# Substitutions in a minibinder against NuoE

The target is NADH-quinone oxidoreductase subunit NuoE.

Target sequence: MKKLDNLISEYKRGECKLITLFKEIVKSKGFLSFENLNYLSKNLDIPLAKLYTTASFYSFIPTAKKGKYIIRVCNNLSCNLNGSENIIEVLKKELKINLGETTGDGKFSLELTSCIGQCDSAPAMMINNKIYTKLDKTKIRRILRELK

Starting binder: GPLEKMKEFVEKHEDYKEYEESKERVALSKEFKKYVRENGAEKALKLVLEVQKEQLEELKEDEEYDFSDEELEEIGNLFLYFMFKNIIEAVENQ

The predicted pose of the binder on its target:
Amino acid sequence: MKKLDNLISEYKRGECKLITLFKEIVKSKGFLSFENLNYLSKNLDIPLAKLYTTASFYSFIPTAKKGKYIIRVCNNLSCNLNGSENIIEVLKKELKINLGETTGDGKFSLELTSCIGQCDSAPAMMINNKIYTKLDKTKIRRILRELK
Amino acid sequence: GPLEKMKEFVEKHEDYKEYEESKERVALSKEFKKYVRENGAEKALKLVLEVQKEQLEELKEDEEYDFSDEELEEIGNLFLYFMFKNIIEAVENQ
């Protein structure tokens, strides 16, 4: 079954959004590639420039395969008011990598992202599709230890 | 002009430089820079602002996400930061 082609038809009827299509591609392919954007451009008659500009808006959508666990942390004003910068330092130290890097064993990638919609529950992070809130150093160490 | 205003925005938000551009986003950035060179900075700016407005409105109305006004502003500003850098680089490149 071509789930993506069904969603393309829904989009043409105004029944879903571009992000719906992007998420389905990520679900089935693991990331949103240039080839996927080109396919959408041709099938939706949308300029490729608009599609990759739209994809660039969503910083939490992976556009290449990263580590097994992709850790995304927010560094905006609301997160800073709740100590989000401290968890970024904890993650750098625990993983021994900088933002945008992947651990040597390929297990974790660490990325800074615009926002994950958890401002009231900061500090927060997203690991793949799961959100972790009200984080502190102890909680982060436990979470990382439990992920295989 | 608009290029100078984009440079002012980028300078104002220099703390956003900590976001890493991955190899895959570099590939997307190259395609956008080609668009800028072929169509001009003003048309590219209009596209960026159009996308920002459309996607922020969709996020605000999307029940799956619970974004505050501050979170939406940060998402939008980070997007503008990198897209403006791409426009500036395409016009002045290198």

Every structure and binding outcome here is a model's prediction, not a laboratory measurement.

## Trial 1: tyrosine 19 to serine, leucine 28 to aspartate, leucine 47 to glutamate

By the model, this variant is less likely to bind than the starting design, our running best. The binder shifts, its loop residue 19 leaves target Leu112, and Asp28 in helix 2 trades packing on target Thr63 for a backbone hydrogen bond with Tyr52. In helix 3, Glu47 gives up leucine's packing on target Ala49, Lys50 and Thr53, a patch that may prefer a nonpolar partner.

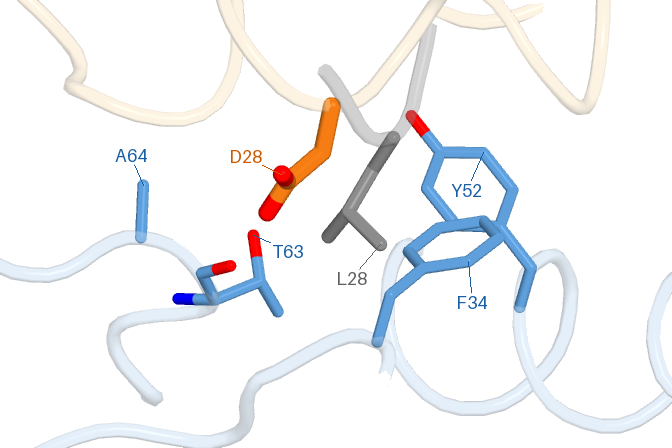
Leucine 28 to aspartate near target Tyr52 and Thr63, with the old side chain gray, the new one orange and target residues blue. Here and below, any dashes link polar atoms that lie close in one sampled model; the description keeps to bonds found in a majority of the models.

## Trial 2: arginine 25 to methionine, leucine 47 to phenylalanine, glutamate 58 to glycine

Predicted binding becomes less likely. In a shifted pose, Met25 in helix 2 settles against target Tyr52, Ala55 and Ser56. But binder Phe47 misses target Thr53, and Gly58 in helix 3 has no side chain to lay against target Lys17. Those losses may outweigh the new packing.

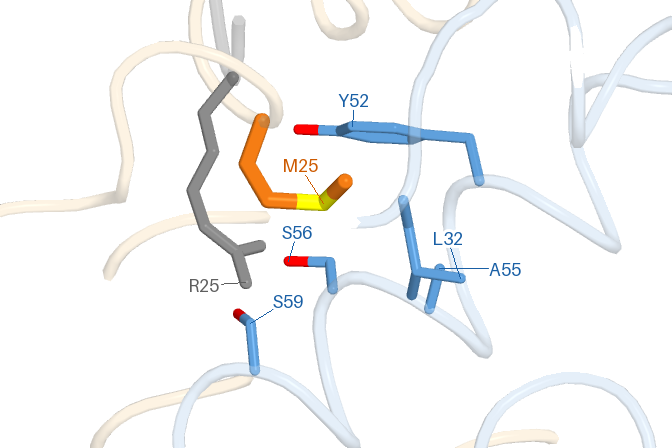
Arginine 25 to methionine, with target Tyr52, Ala55 and Ser56.

## Trial 3: tyrosine 35 to valine, leucine 47 to tyrosine, phenylalanine 67 to tyrosine

The model finds this variant far less likely to bind and cannot place it confidently. In the running best, Tyr35 in helix 2 and Leu47 share target Ala49, while loop residue Phe67 rests on target Cys115 and Gly117. Shrinking one side chain and enlarging its neighbor could spoil the fit around Ala49.

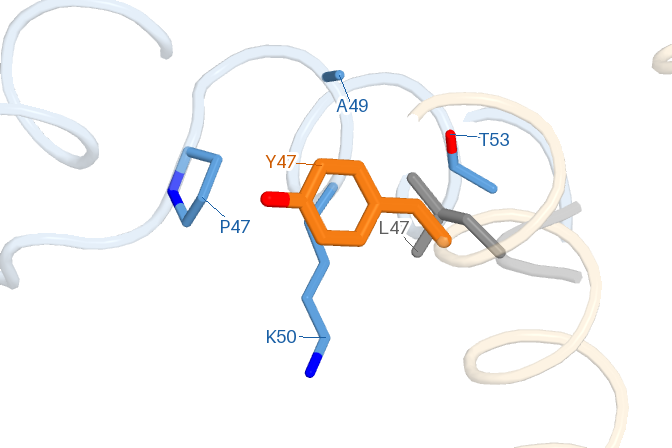
Leucine 47 to tyrosine, with target Ala49, Lys50 and Thr53.

## Trial 4: tyrosine 19 to phenylalanine, glutamate 50 to leucine, glutamate 58 to leucine

Binding is less likely here, by the model. Binder Phe19 keeps target Leu112 and adds Thr113, and binder Leu58 still lies against target Lys17. The clearest loss is in helix 3, where uncharged Leu50 cannot keep glutamate's salt bridge to target Lys50. That is a plausible cause, though it is not tested alone.

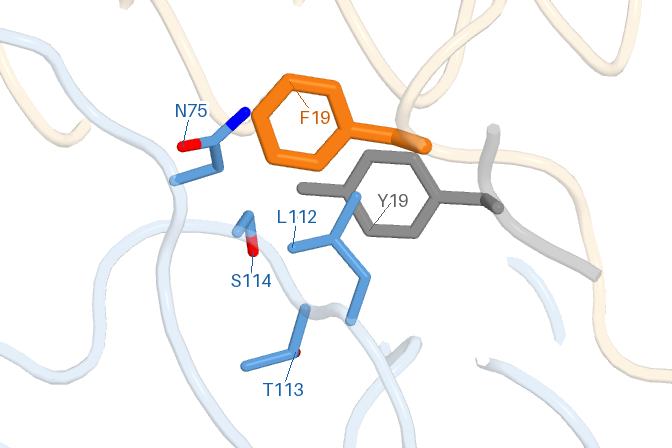
Tyrosine 19 to phenylalanine, with target Leu112 and Thr113.

## Trial 5: phenylalanine 32 to leucine, leucine 47 to asparagine, leucine 78 to threonine

This combination lowers the predicted chance of binding. In helix 2, Leu32 loses the ring's packing on target Tyr52. Binder Asn47 hydrogen-bonds to target Thr53, perhaps a poor exchange for leucine's broader packing. Position 78 in helix 4 only grazes target Ser114, before and after.

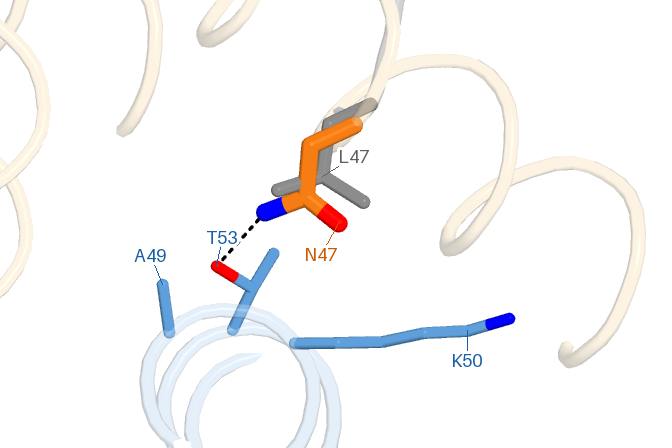
Leucine 47 to asparagine, with target Ala49, Lys50 and Thr53.

## Trial 6: glutamate 31 to arginine, glutamate 64 to arginine, glutamate 70 to aspartate

The modelled likelihood of binding falls sharply, and no reliable pose emerges. In the running best, Glu31 in helix 2 sits against target Phe34 and Tyr52, while Glu70 in helix 4 has no lasting contact. Loop residue Glu64 pairs with target Lys23, so arginine there may turn attraction into repulsion.

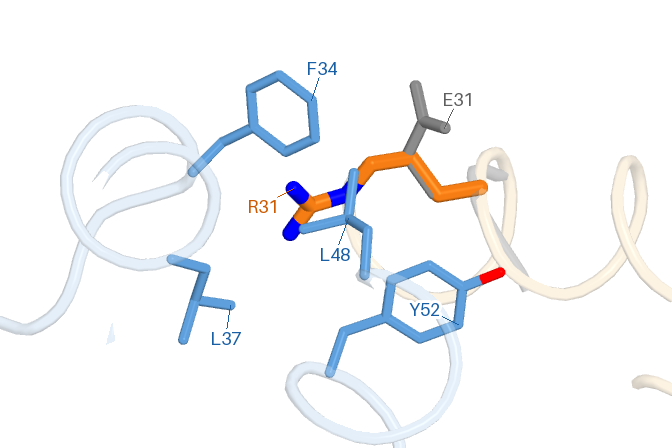
Glutamate 31 to arginine, with target Phe34 and Tyr52.

## Trial 7: leucine 47 to tryptophan, glutamate 50 to valine, isoleucine 75 to asparagine

The model rates this design much less likely to bind and leaves its placement uncertain. Tryptophan may be too bulky for leucine's site, and valine cannot form a salt bridge with target Lys50. In helix 4, polar asparagine replaces an isoleucine that lies on target Phe57 and Cys115. Any of these could contribute.

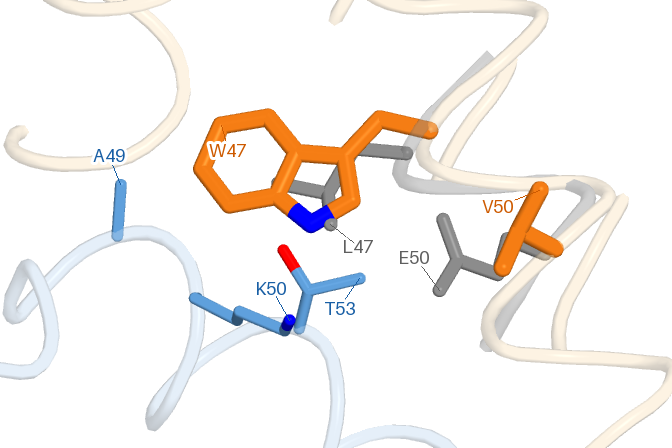
Leucine 47 to tryptophan and glutamate 50 to valine, with target Ala49, Lys50 and Thr53.

## Trial 8: phenylalanine 32 to valine, leucine 56 to alanine, glutamate 58 to glycine

The result is less likely to bind, by the model. All three side chains shrink, and the pose moves. Binder Val32 loses target Tyr52, Ala56 in helix 3 only brushes target Phe57, and binder Gly58 leaves target Lys17. The exposed aromatic rings probably need larger partners.

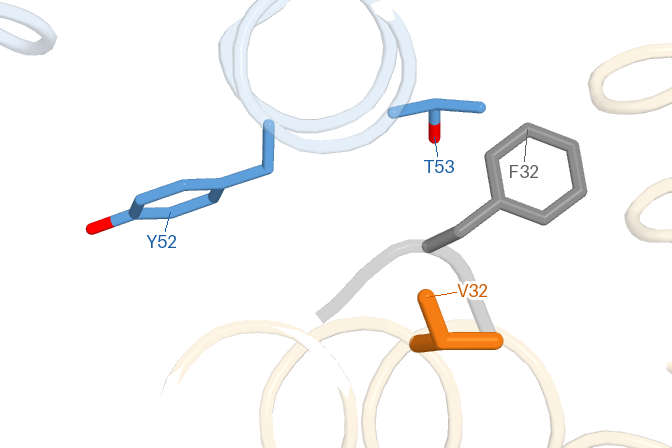
Phenylalanine 32 to valine, with target Tyr52 and Thr53.

## Trial 9: glutamate 24 to glutamine, glutamine 52 to glutamate, leucine 78 to lysine

The model finds this variant more likely to bind, and it becomes the running best with all three substitutions. In helix 2, Glu24 sits near the like charge of target Glu111, whereas neutral Gln24 hydrogen-bonds to the backbone of target Gly100. Binder positions 52, in helix 3, and 78 make little or no contact.

Elsewhere, binder Leu28 gains target Tyr52 and binder Phe82 gains target Ser56, although the salt bridge to target Lys23 disappears. Relieving repulsion may help, but that charge pairing also vanishes in trials 1 and 2 without a net gain.

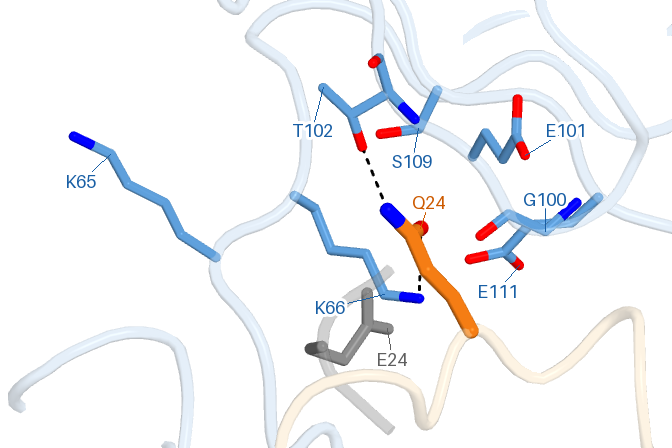
Glutamate 24 to glutamine, with target Gly100 and Glu111.

## Trial 10: leucine 28 to asparagine, valine 48 to alanine, phenylalanine 79 to valine

Against the new running best, predicted binding is far less likely, with no dependable pose. Before the change, binder Leu28 covers target Tyr52, Ser56 and Thr63, and Phe79 in helix 4 covers target Thr53, Ser56 and Phe57. Val48 in helix 3 hardly reaches the target. Polar or smaller replacements presumably leave this surface poorly packed.

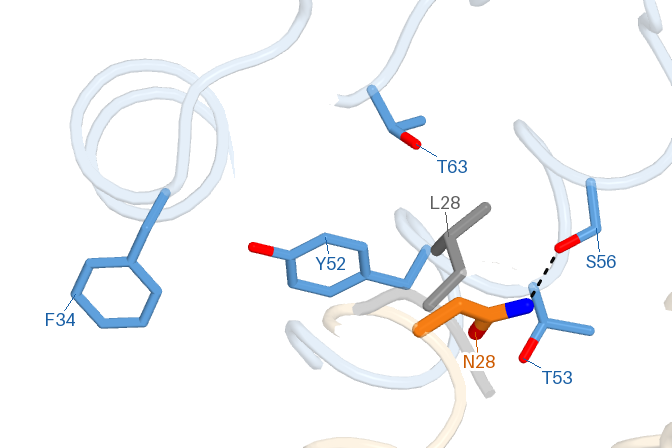
Leucine 28 to asparagine, with target Tyr52, Ser56 and Thr63.

## Trial 11: glutamate 18 to glutamine, serine 22 to asparagine, tyrosine 35 to glutamate

This design comes out less likely to bind in the model. As the binder shifts, residue 18 in helix 1 and loop residue 22 both leave target Leu112. Binder Glu35 still touches target Ala49, though a charged side chain may suit that methyl group less than a ring does.

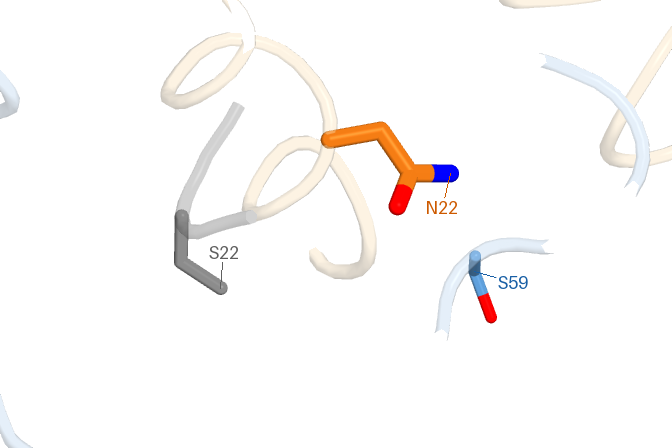
Serine 22 to asparagine, with target Ser59.

## Trial 12: glutamate 21 to methionine, glutamine 24 to methionine, valine 51 to alanine

The predicted chance of binding drops steeply, and the pose is uncertain. Loop residue 21 has little contact to lose. However, methionine's side chain cannot donate a hydrogen bond as binder Gln24 can, and alanine in helix 3 probably falls short of Val51's partners, target Thr53 and Thr54.

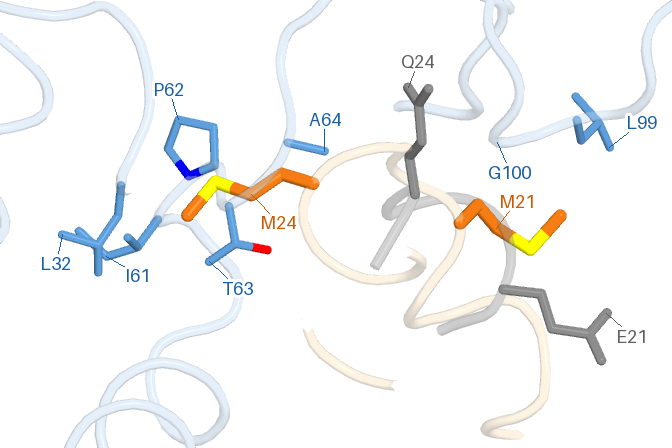
Glutamine 24 to methionine and glutamate 21 to methionine, with target Leu99 and Gly100.

## Trial 13: glutamate 54 to tryptophan, isoleucine 75 to tryptophan, phenylalanine 79 to methionine

By the model, binding is much less likely. The pose shifts, and Trp54 in helix 3 lies against target Leu18 and Lys50, giving up the salt bridge to that lysine. Binder Trp75 contacts target Phe60 instead of Phe57, while binder Met79 keeps target Phe57 but loses Thr53 and Ser56. Added bulk apparently fails to replace charge pairing and fit.

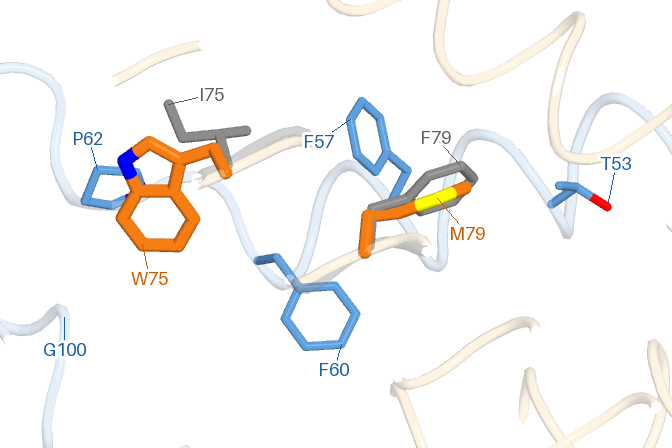
Phenylalanine 79 to methionine and isoleucine 75 to tryptophan, with target Thr53, Phe57 and Phe60.

## Trial 14: glutamate 21 to tyrosine, lysine 23 to proline, glutamine 55 to methionine

This variant is more likely to bind, by the model, so all three substitutions enter the running best. In helix 3, Met55 gives up glutamine's hydrogen bond to target Tyr58, keeps Thr54 and Phe57, and reaches Ile19. A flexible nonpolar chain plausibly suits that hydrophobic patch.

The pose shifts too, with binder Gln24 and Arg25 now bonding to the backbones of target Leu32 and Ser59, respectively. Binder Tyr21 and Pro23, around the start of helix 2, make no lasting contact but could act indirectly, so methionine cannot take sole credit.

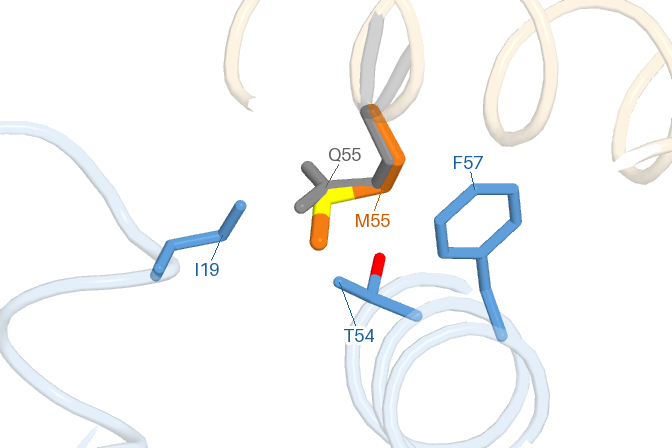
Glutamine 55 to methionine, with target Ile19, Thr54 and Phe57.

## Trial 15: glutamate 58 to aspartate, tyrosine 65 to arginine, methionine 83 to phenylalanine

The model judges this design far less likely to bind, and the pose moves. Binder Asp58 forms a salt bridge with target Lys17 but loses the longer glutamate's hydrogen bonds to the backbone of target Leu18 and Ile19. Loop residue Arg65 abandons tyrosine's packing on target Ile19, Lys23 and Ile61. Phe83 in helix 4 gains packing on target Thr53, apparently too little to compensate.

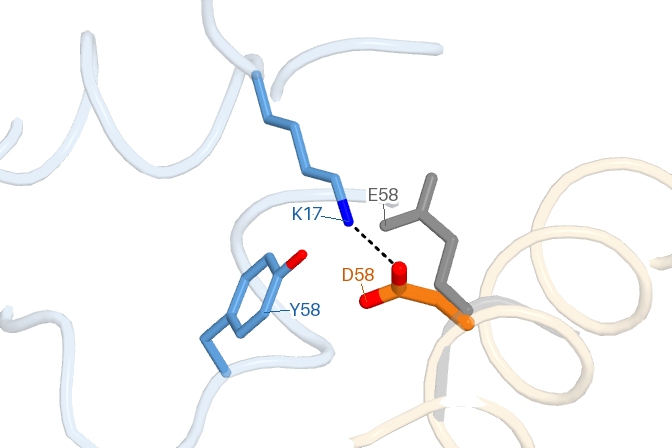
Glutamate 58 to aspartate, with target Lys17 and Tyr58.

## What this target wants

The overall best combines the substitutions of trials 9 and 14. The model places it confidently and finds it far more likely to bind than the starting design.

Final binder: GPLEKMKEFVEKHEDYKEYEYSPQRVALSKEFKKYVRENGAEKALKLVLEVEKEMLEELKEDEEYDFSDEELEEIGNKFLYFMFKNIIEAVENQ

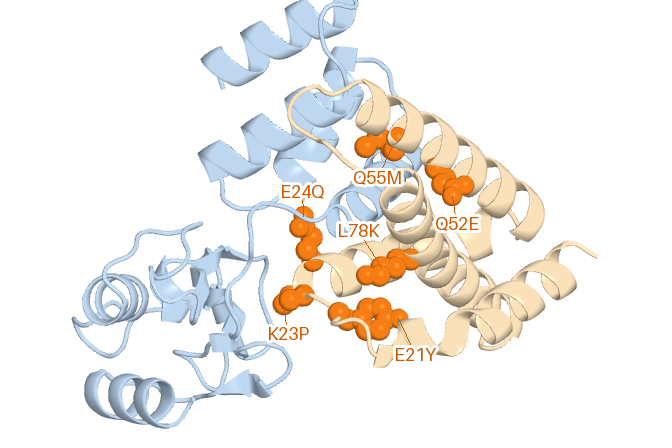
The final complex, with the target pale blue, the binder pale orange and side chains that differ from the start as orange spheres.

The predictions favor well-fitted nonpolar side chains along the target's surface from Ala49 to Pro62. Binder Leu28 covers target Phe34 and Tyr52, and binder Tyr35, Leu47 and Val51 cover Ala49, Thr53 and Thr54. Binder Met55, Leu56, Leu59, Ile75 and Phe79 surround target Phe57, binder Phe82 meets Phe60, and binder Tyr65 and Phe67 meet Ile61.

Around that core, they favor acidic side chains at binder positions 50 and 54 for target Lys50, and at 62 and 64 for target Lys23. Binder Gln24, Arg25 and Glu58 supply hydrogen bonds to the target's backbone.

Because substitutions always come in groups, the cautions are inferences. The predictions argue against removing or reversing those negative charges, shrinking the packing residues or making them polar, and putting aromatic or polar side chains in place of binder Leu47.